Antibody Fv designs against Clostridium chromiireducens FliT

The target was the flagellar protein FliT from Clostridium chromiireducens, possibly a single domain of it. The site was a largely helical surface with an adjoining loop.

Target sequence: MNEKLKSYLEDFKKCTIEMIEDLEKDDLDNFEAGLNRRQQIIEKISELNFDKNEFKEICKQLDVETFDNELNKRTKDEKDKLRQKILNLKKSQSANTVYQSNTNKINIFSKKV

Starting Fv: VH: DVQLQESGPSLVKPSQTLSLTCSVTGDPRSSKLRSWIRKFPGNRLEYMGYVKKKNDTNYNPSLKSRISITRDTSKNQYYLDLNSVTTEDTATYYCANGVASYWGQGTLVTVSA VL: DIVLTQSPATLSVTPGNSVSLSCRASQSVGQSLHWYQQKSHESPRLLIKYAGLLMSGIPSRFSGSGSGTDFTLSINSVETEDFGMYFCQQTKNSPPTFGGGTKLEIK

Predicted complex (target, then binder):
Amino acid sequence: MNEKLKSYLEDFKKCTIEMIEDLEKDDLDNFEAGLNRRQQIIEKISELNFDKNEFKEICKQLDVETFDNELNKRTKDEKDKLRQKILNLKKSQSANTVYQSNTNKINIFSKKV
Amino acid sequence: DVQLQESGPSLVKPSQTLSLTCSVTGDPRSSKLRSWIRKFPGNRLEYMGYVKKKNDTNYNPSLKSRISITRDTSKNQYYLDLNSVTTEDTATYYCANGVASYWGQGTLVTVSA
Amino acid sequence: DIVLTQSPATLSVTPGNSVSLSCRASQSVGQSLHWYQQKSHESPRLLIKYAGLLMSGIPSRFSGSGSGTDFTLSINSVETEDFGMYFCQQTKNSPPTFGGGTKLEIK
């Protein structure tokens, strides 16, 4: 019975859910702390000796993979949202540049500040 | 644990500003988001918006520029101002934390001539 | 906005029987679906967050399941204190939105 492995996987799940909640609360400071804590838990798990089948069974019992996948998806979606915001600003600047190419005074100054 | 208590007038005339106060007691480390939620007659709930510790706000677009949520950390209070109210704004108003783990008791505000 | 549709609107049950309440989202909300109970003259009370995580102090007869667009709140062996309104909420997309509620009443 690997009680230490189960305890670390419970901590990993709790940390993962807290990070999803931090993203929904727009709490980037706590989210960043969660990244560090999650990594520390992974390192502690990697130092244990355990059976691969035991690991898989505990992860299935705790539903760890579901929340890990959700966090990874949410983190990717957040990065994509920021990227789209930057692209939309560039499209607007591009459109304004075309309309104001005659004046050459465009949204570029909003980036030069 | 966080405890929240709404206060303010129970009757507001159309076109006026609805102003409410939420007083917060308990562990200040529980949640950074301070939110307002209202329940209309007929059991429809609406998330109105929040303010963060740094006075950063996020409002439901349905309330447009009518809403202002502010906070005073020195008093452990935060406030709702809803401008230009109509009878459609008659509802029970709740203050709440982030994911709404803790709710105030609610205060009914009637908008009537 | 993400629309949450709860069904049934009213559910009549004899105490001791089990029930399931449905919440369907207009688009995927992942695991970010939460369940609240509101009894008459009380504030809403968070029962379950993130589809299936039971909050501290909530009886184990409550459970939640689902992901994406289809979610279920289950009450095993309903007790008289369980009657009231039940709301689901999504927090994946801003603004957070609530379902229209299911009234659980005595048969």
């Amino acid at each position: 019975m690997n009680e230490k492995l189960k305890s670390y996987l419970e901590d990993f799940k709790k940390c993962t859910i807290e990070m999803i909640e931090d993203l929904e609360k727009d709490d980037l400071d706590n989210f960043e702390a969660g990244l560090n804590r999650r990594q520390q838990i992974i390192e502690k798990i990697s130092e244990l000796n355990f059976d691969k089948n035991e690991f898989k069974e505990i992860c299935k019992q705790l539903d760890v993979e579901t929340f890990d996948n959700e966090l990874n998806k949410r983190t990717k979606d957040e990065k994509d949202k920021l990227r789209q915001k930057i692209l939309n600003l560039k499209k607007s600047q591009s459109a304004n540049t075309v309309y104001q190419s005659n004046t050459n005074k465009i949204n570029i100054f909003s980036k030069k500040v | 644990d966080v405890q929240l208590q709404e206060s303010g007038p129970s009757l507001v005339k159309p076109s006026q500003t609805l102003s409410l106060t939420c007083s917060v007691t308990g562990d200040p480390r529980s949640s950074k988001l301070r939110s307002w939620i209202r329940k209309f007659p007929g059991n429809r709930l609406e998330y109105m918006g929040y303010v963060k510790k740094k006075n950063d706000t996020n409002y439901n677009p349905s309330l447009k520029s009518r809403i202002s949520i502010t906070r005073d950390t020195s008093k452990n209070q935060y406030y709702l101002d809803l401008n230009s109210v109509t009878t459609e704004d008659t509802a029970t108003y709740y203050c709440a934390n982030g994911v709404a783990s803790y709710w105030g008791q609610g205060t009914l505000v009637t908008v009537s001539a | 906005d993400i629309v949450l549709t709860q069904s049934p609107a009213t559910l009549s049950v004899t105490p001791g029987n089990s029930v399931s309440l449905s919440c369907r989202a207009s688009q995927s909300v992942g695991q970010s679906l939460h369940w609240y109970q509101q009894k008459s003259h009380e504030s809403p009370r968070l029962l379950i967050k993130y589809a299936g995580l039971l909050m501290s102090g909530i009886p184990s007869r409550f459970s939640g399941s689902g992901s994406g667009t289809d979610f279920t709140l289950s009450i095993n062996s309903v007790e008289t204190e369980d009657f009231g309104m039940y709301f689901c909420q999504q927090t994946k997309n801003s603004p957070p939105t609530f379902g229209g509620g299911t009234k659980l009443e005595i048969k």

Binder residues are marked HC (heavy chain) or LC (light chain) and numbered sequentially along each chain; unmarked residues belong to FliT. The site comprised a hydrophobic patch (Ile17, Ile20, Phe67), charged helical residues (Glu21, Glu24, Lys25, Glu70, Arg74) and the acidic loop residues Asp26 and Asp27. All structures and outcomes came from computational prediction, not from an assay. Each design was built on and compared with the reference, the best sequence up to that point.

The first design was HC Tyr50Ala/LC Thr91Asn/LC Lys92Gln. HC Tyr50 had grazed Asp26, while in CDR-L3, LC Thr91 had hydrogen-bonded to Glu24 and LC Lys92 had rested against Arg74. Predicted affinity sank far below the reference. No reliable pose emerged, so disruption of the Glu24 bond was only one possible cause.

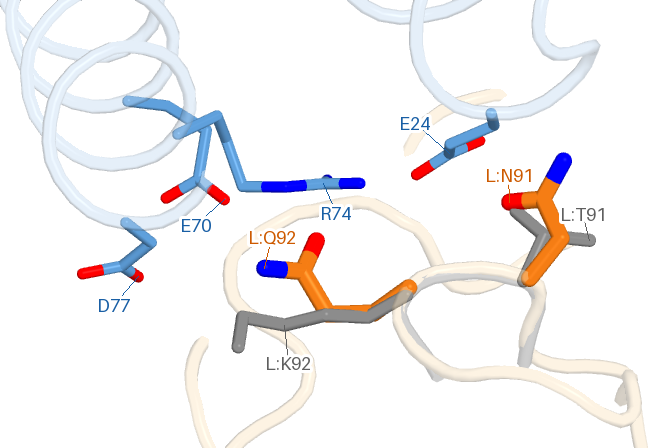
LC Lys92Gln/LC Thr91Asn overlaid on the reference pose near Glu24 and Arg74, with old side chains gray, new ones orange and target residues blue. Dashes in these pictures mark polar contacts in a single prediction; the text goes by what most predictions agree on, which may be fewer bonds.

HC Lys52Arg/HC Lys53Arg/LC Leu53Ile altered CDR-H2 and CDR-L2. HC Lys52 had bound Asp26 through a salt bridge and a backbone hydrogen bond, HC Lys53 had no steady partner, and LC Leu53 had packed against Ile17. Modelled binding was on par with the reference, which stayed. HC Arg52 bonded to the Lys25 and Asp26 backbones and LC Ile53 still met Ile17, perhaps offsetting the loss of both heavy-chain salt bridges to the loop.

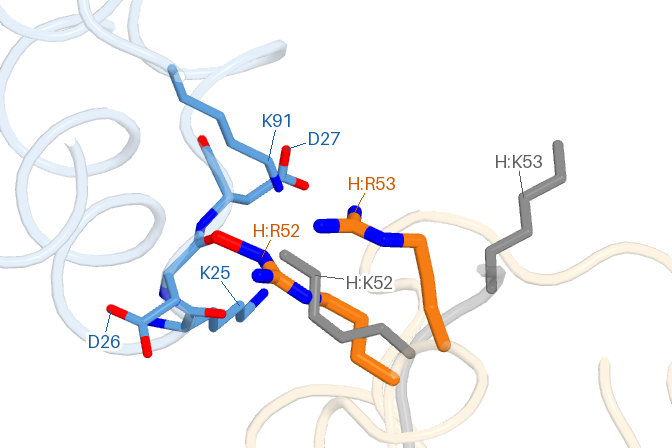
HC Lys52Arg/HC Lys53Arg with Lys25, Asp26 and Asp27.

LC Lys49Gln/LC Tyr50Pro/LC Leu53Gln replaced a framework salt bridge to Glu21, the leucine on Ile17, and a CDR-L2 tyrosine that lay across Ile17, Ile20, Glu21 and Glu24 while hydrogen-bonding to the last. The set was predicted to be strongly affinity-reducing. The complex could not be modelled with confidence, plausibly because both charge pairing and hydrophobic cover were gone.

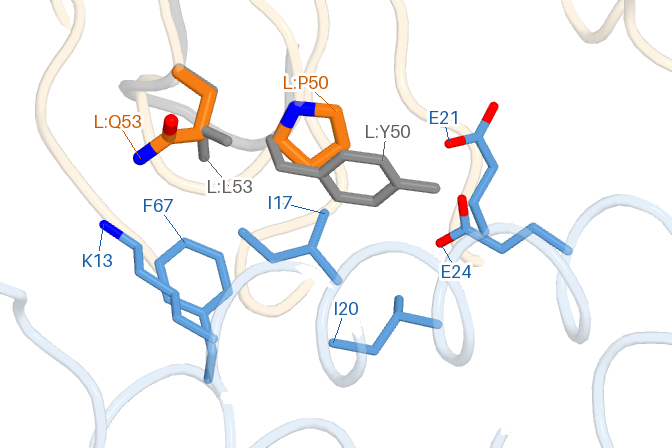
LC Tyr50Pro/LC Leu53Gln overlaid on the reference pose near Ile17, Ile20, Glu21 and Glu24.

HC Tyr50Ser/HC Gly98Asp/LC Tyr50Pro changed the same light-chain tyrosine and two residues that had only brushed Asp26 and Lys25, respectively. Computed affinity trailed the reference by a wide margin. The pose was again uncertain. Proline offers neither an aromatic face nor a hydroxyl, making it a likely but unproven cause.

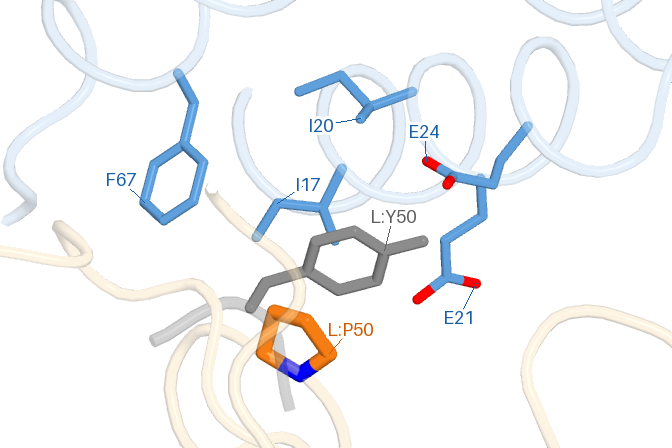
LC Tyr50Pro with Ile17, Ile20, Glu21 and Glu24.

In HC Gly98Asn/LC Gly30Ala/LC Leu53Tyr, the glycines had made marginal contact with Lys25 and Glu70, respectively, and the leucine had covered Ile17. Predicted binding was greatly improved, and this became the reference. HC Asn98 packed against Lys25, LC Ala30 against Glu70, and LC Tyr53 against both Lys14 and Ile17. Larger side chains probably filled gaps, though their shares could not be separated.

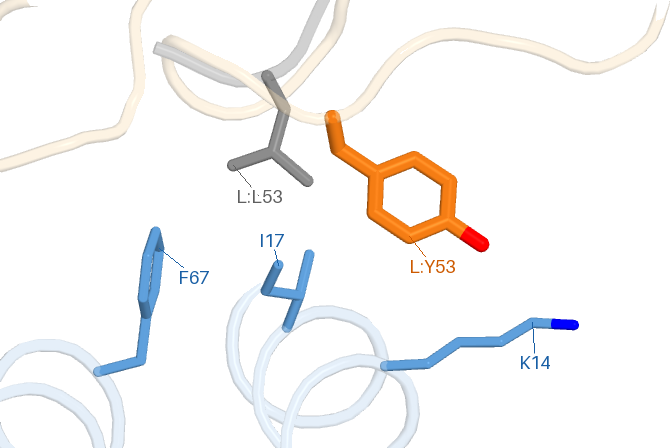
LC Leu53Tyr with Lys14, Ile17 and Phe67.

LC Lys49Leu/LC Tyr50Ile/LC Tyr53Leu put aliphatic residues in place of the Glu21 salt bridge and both tyrosines over Ile17. Affinity was predicted to drop far below the reference. No dependable pose was found, suggesting that hydrophobicity alone could not replace the rings and polar bonds.

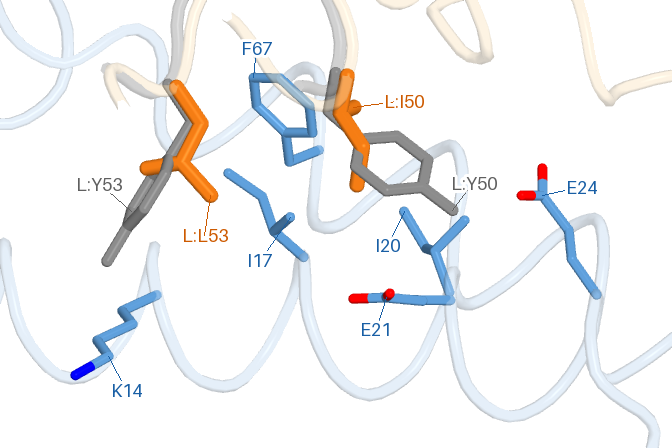
LC Tyr50Ile/LC Tyr53Leu overlaid on the reference pose near Lys14, Ile17 and Glu24.

Next came LC Ala30Thr/LC Ser32Thr/LC Tyr53Phe. The alanine had touched Glu70, the CDR-L1 serine had hydrogen-bonded to Glu24 and Arg74, and the tyrosine had covered Lys14 and Ile17. Modelled binding was much weaker than the reference. Without a trustworthy pose the cause stayed open: branched threonines may have crowded CDR-L1, or the tyrosine hydroxyl may have mattered.

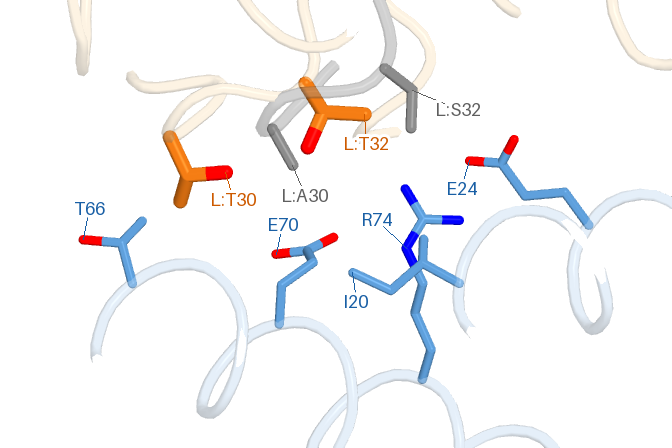
LC Ser32Thr/LC Ala30Thr with Glu24, Glu70 and Arg74.

HC Lys32Arg/HC Val99Tyr/LC Gln31Leu changed residues that, in the reference, lay against Asp27, grazed Lys25 and packed against Phe67, respectively. The combination was predicted to be affinity-enhancing and became the reference. HC Arg32 in CDR-H1 formed a salt bridge with Asp27, bonded to the Asp26 backbone and packed against Lys25. HC Tyr99 in CDR-H3 lay against Glu24 and bonded to its backbone, while LC Leu31 spanned Thr66, Phe67 and Glu70. Together these apparently outweighed losing the HC Lys52 backbone bond and the LC Ala30 packing.

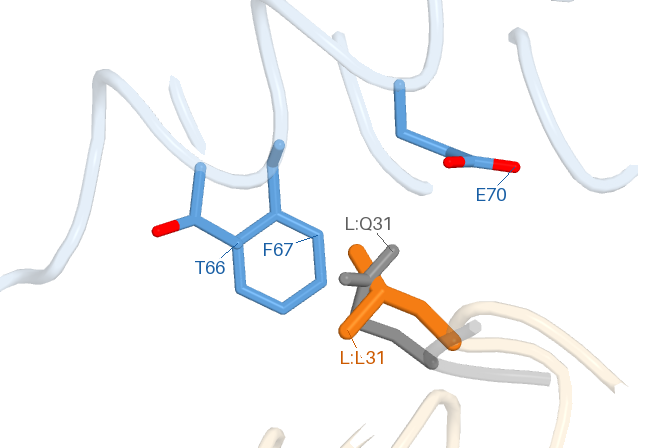
LC Gln31Leu with Thr66, Phe67 and Glu70.

HC Lys53Arg/HC Asn58Tyr/LC Tyr53Ile combined two positions lacking steady contacts with the tyrosine on Lys14 and Ile17. Computed affinity fell well short of the reference. LC Ile53 kept only Ile17, and LC Leu31 lost Glu70. Since the heavy-chain positions still made no steady contact, the missing ring was the likeliest explanation.

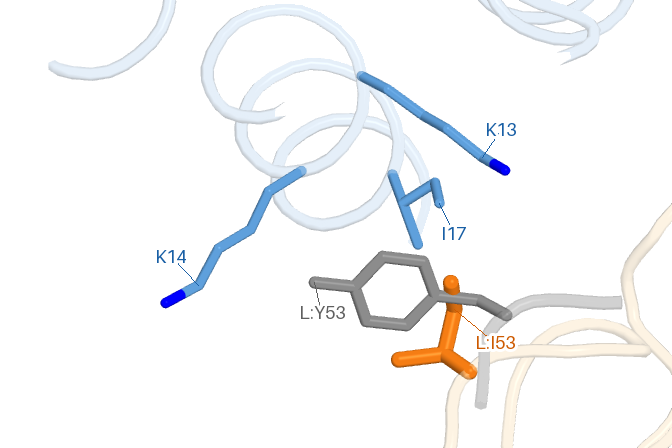
LC Tyr53Ile with Lys13, Lys14 and Ile17.

LC Lys49Asn/LC Tyr50Asn/LC Tyr53Gln substituted amides for the Glu21 salt bridge and the two rings over Ile17. Predicted binding was severely impaired. LC Asn49 scarcely reached Glu21, LC Asn50 bonded to it, and LC Gln53 bonded to Lys13, while HC Arg32 lost packing and HC Lys52 its salt bridge. The new hydrogen bonds seemed a poor trade for aromatic packing and ion pairs.

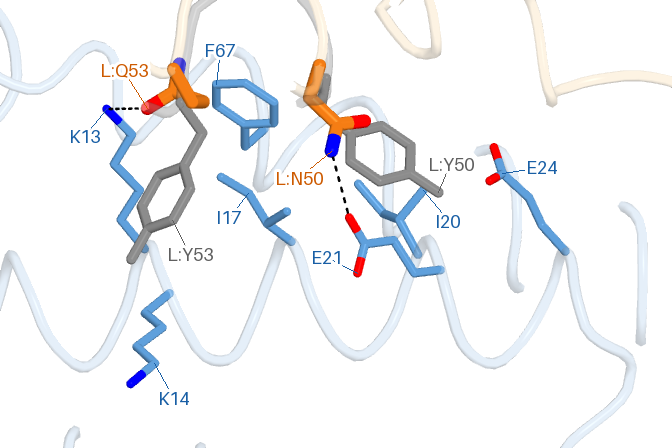
LC Tyr50Asn/LC Tyr53Gln with Lys13, Ile17, Glu21 and Phe67.

In HC Lys52Arg/HC Lys54Asp/LC Gly52Tyr, only HC Lys52 had held a steady contact, its salt bridge with Asp26. Predicted affinity dropped below the reference. HC Arg52 kept the bridge and LC Tyr52 gained Phe67, so the contacts did not explain the decline.

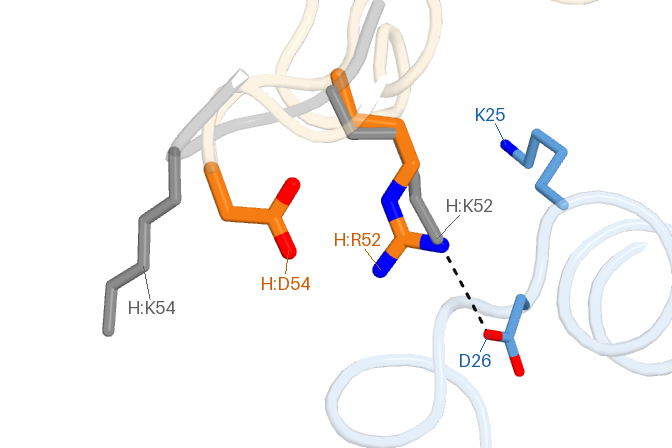
HC Lys52Arg/HC Lys54Asp with Lys25 and Asp26.

HC Lys52Arg/HC Asn98Gly/LC Gly52Tyr repeated two of those mutations and replaced the asparagine packed against Lys25. Modelled binding was far weaker than the reference. HC Gly98 hardly reached Lys25, HC Arg52 traded its salt bridge for a Lys25 backbone bond, and HC Arg32 lost its packing. The steeper decline suggested that the HC Asn98 side chain helped seat the heavy chain.

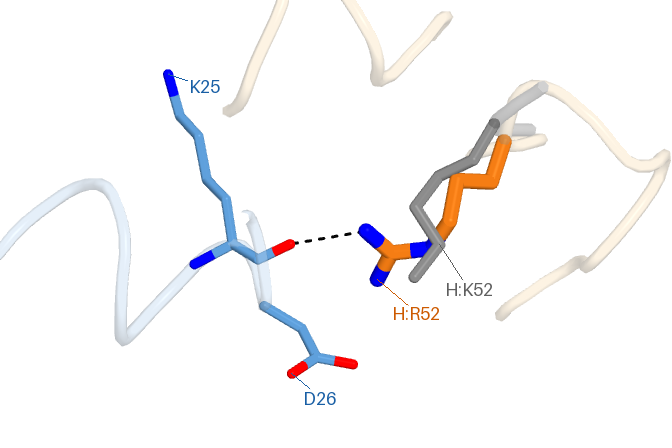
HC Lys52Arg with Lys25 and Asp26.

HC Lys52Arg/LC Thr91Ser/LC Lys92Ser altered partners of Asp26, Glu24 and Arg74, respectively. The set was predicted to be affinity-reducing. LC Ser91 kept the Glu24 bond, but LC Ser92 left Arg74, HC Arg52 made no salt bridge, and HC Arg32 and HC Tyr99 lost some packing. These scattered losses probably added up.

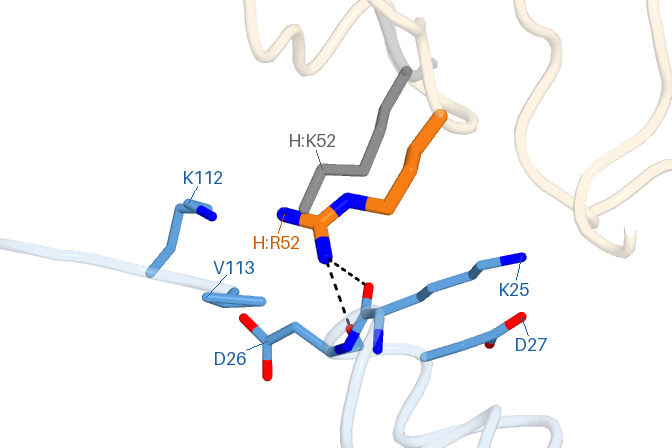
HC Lys52Arg with Lys25, Asp26 and Asp27.

HC Arg32Tyr/HC Asn98Gln/LC Ala30Glu replaced the arginine engaging Lys25 through Asp27, the asparagine on Lys25, and an alanine now only skimming Glu70 and Arg74. Computed affinity trailed the reference. HC Tyr32 retained only Asp27 packing, and HC Gln98 made glancing contacts. LC Glu30 formed salt bridges with Lys73 and Arg74 but sat near the like-charged Glu70, and apparently could not compensate.

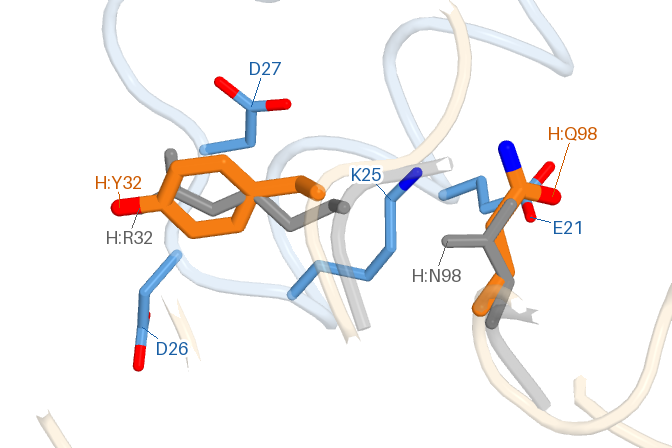
HC Arg32Tyr/HC Asn98Gln with Lys25, Asp26 and Asp27.

HC Asn98Gly/LC Tyr53Ile/LC Thr91Ser shortened the side chains on Lys25, on Lys14 and Ile17, and on Glu24, respectively. Predicted binding was greatly impaired. The Glu24 bond survived and LC Ile53 reached Phe67, but packing on Lys14 and Lys25 was lost at the mutated positions, and HC Arg32 released Asp27. Those losses probably dominated.

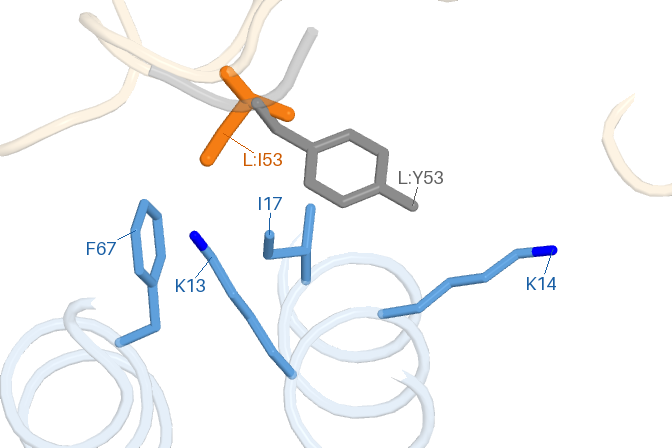
LC Tyr53Ile with Lys14, Ile17 and Phe67.

The best design overall carried HC Lys32Arg/HC Gly98Asn/HC Val99Tyr/LC Gly30Ala/LC Gln31Leu/LC Leu53Tyr. It was predicted to bind far better than the start, with a moderately confident interface.

Final Fv: VH: DVQLQESGPSLVKPSQTLSLTCSVTGDPRSSRLRSWIRKFPGNRLEYMGYVKKKNDTNYNPSLKSRISITRDTSKNQYYLDLNSVTTEDTATYYCANNYASYWGQGTLVTVSA VL: DIVLTQSPATLSVTPGNSVSLSCRASQSVALSLHWYQQKSHESPRLLIKYAGYLMSGIPSRFSGSGSGTDFTLSINSVETEDFGMYFCQQTKNSPPTFGGGTKLEIK

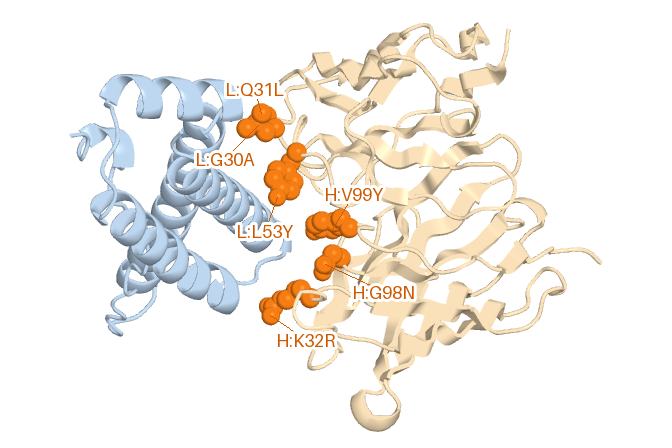
The whole final complex, with FliT pale blue, the Fv pale orange and side chains that differ from the start as orange spheres.

The predictions favored tyrosines at LC 50 and LC 53 over the Ile17 patch, beside a positive LC Lys49 for Glu21. They favored small hydroxyl residues, LC Ser32 and LC Thr91, at Glu24, with HC Tyr99 against its backbone. Hydrophobic LC Leu31 suited Phe67, and the long LC Lys92 reached Arg74. The acidic loop was best served by basic HC Arg32 and HC Lys52, with HC Asn98 against Lys25. Because mutations came in groups, each preference remained an inference. The predictions argued against replacing either CDR-L2 tyrosine, returning HC 98 to glycine, or giving up the salt bridges to the loop for contacts elsewhere.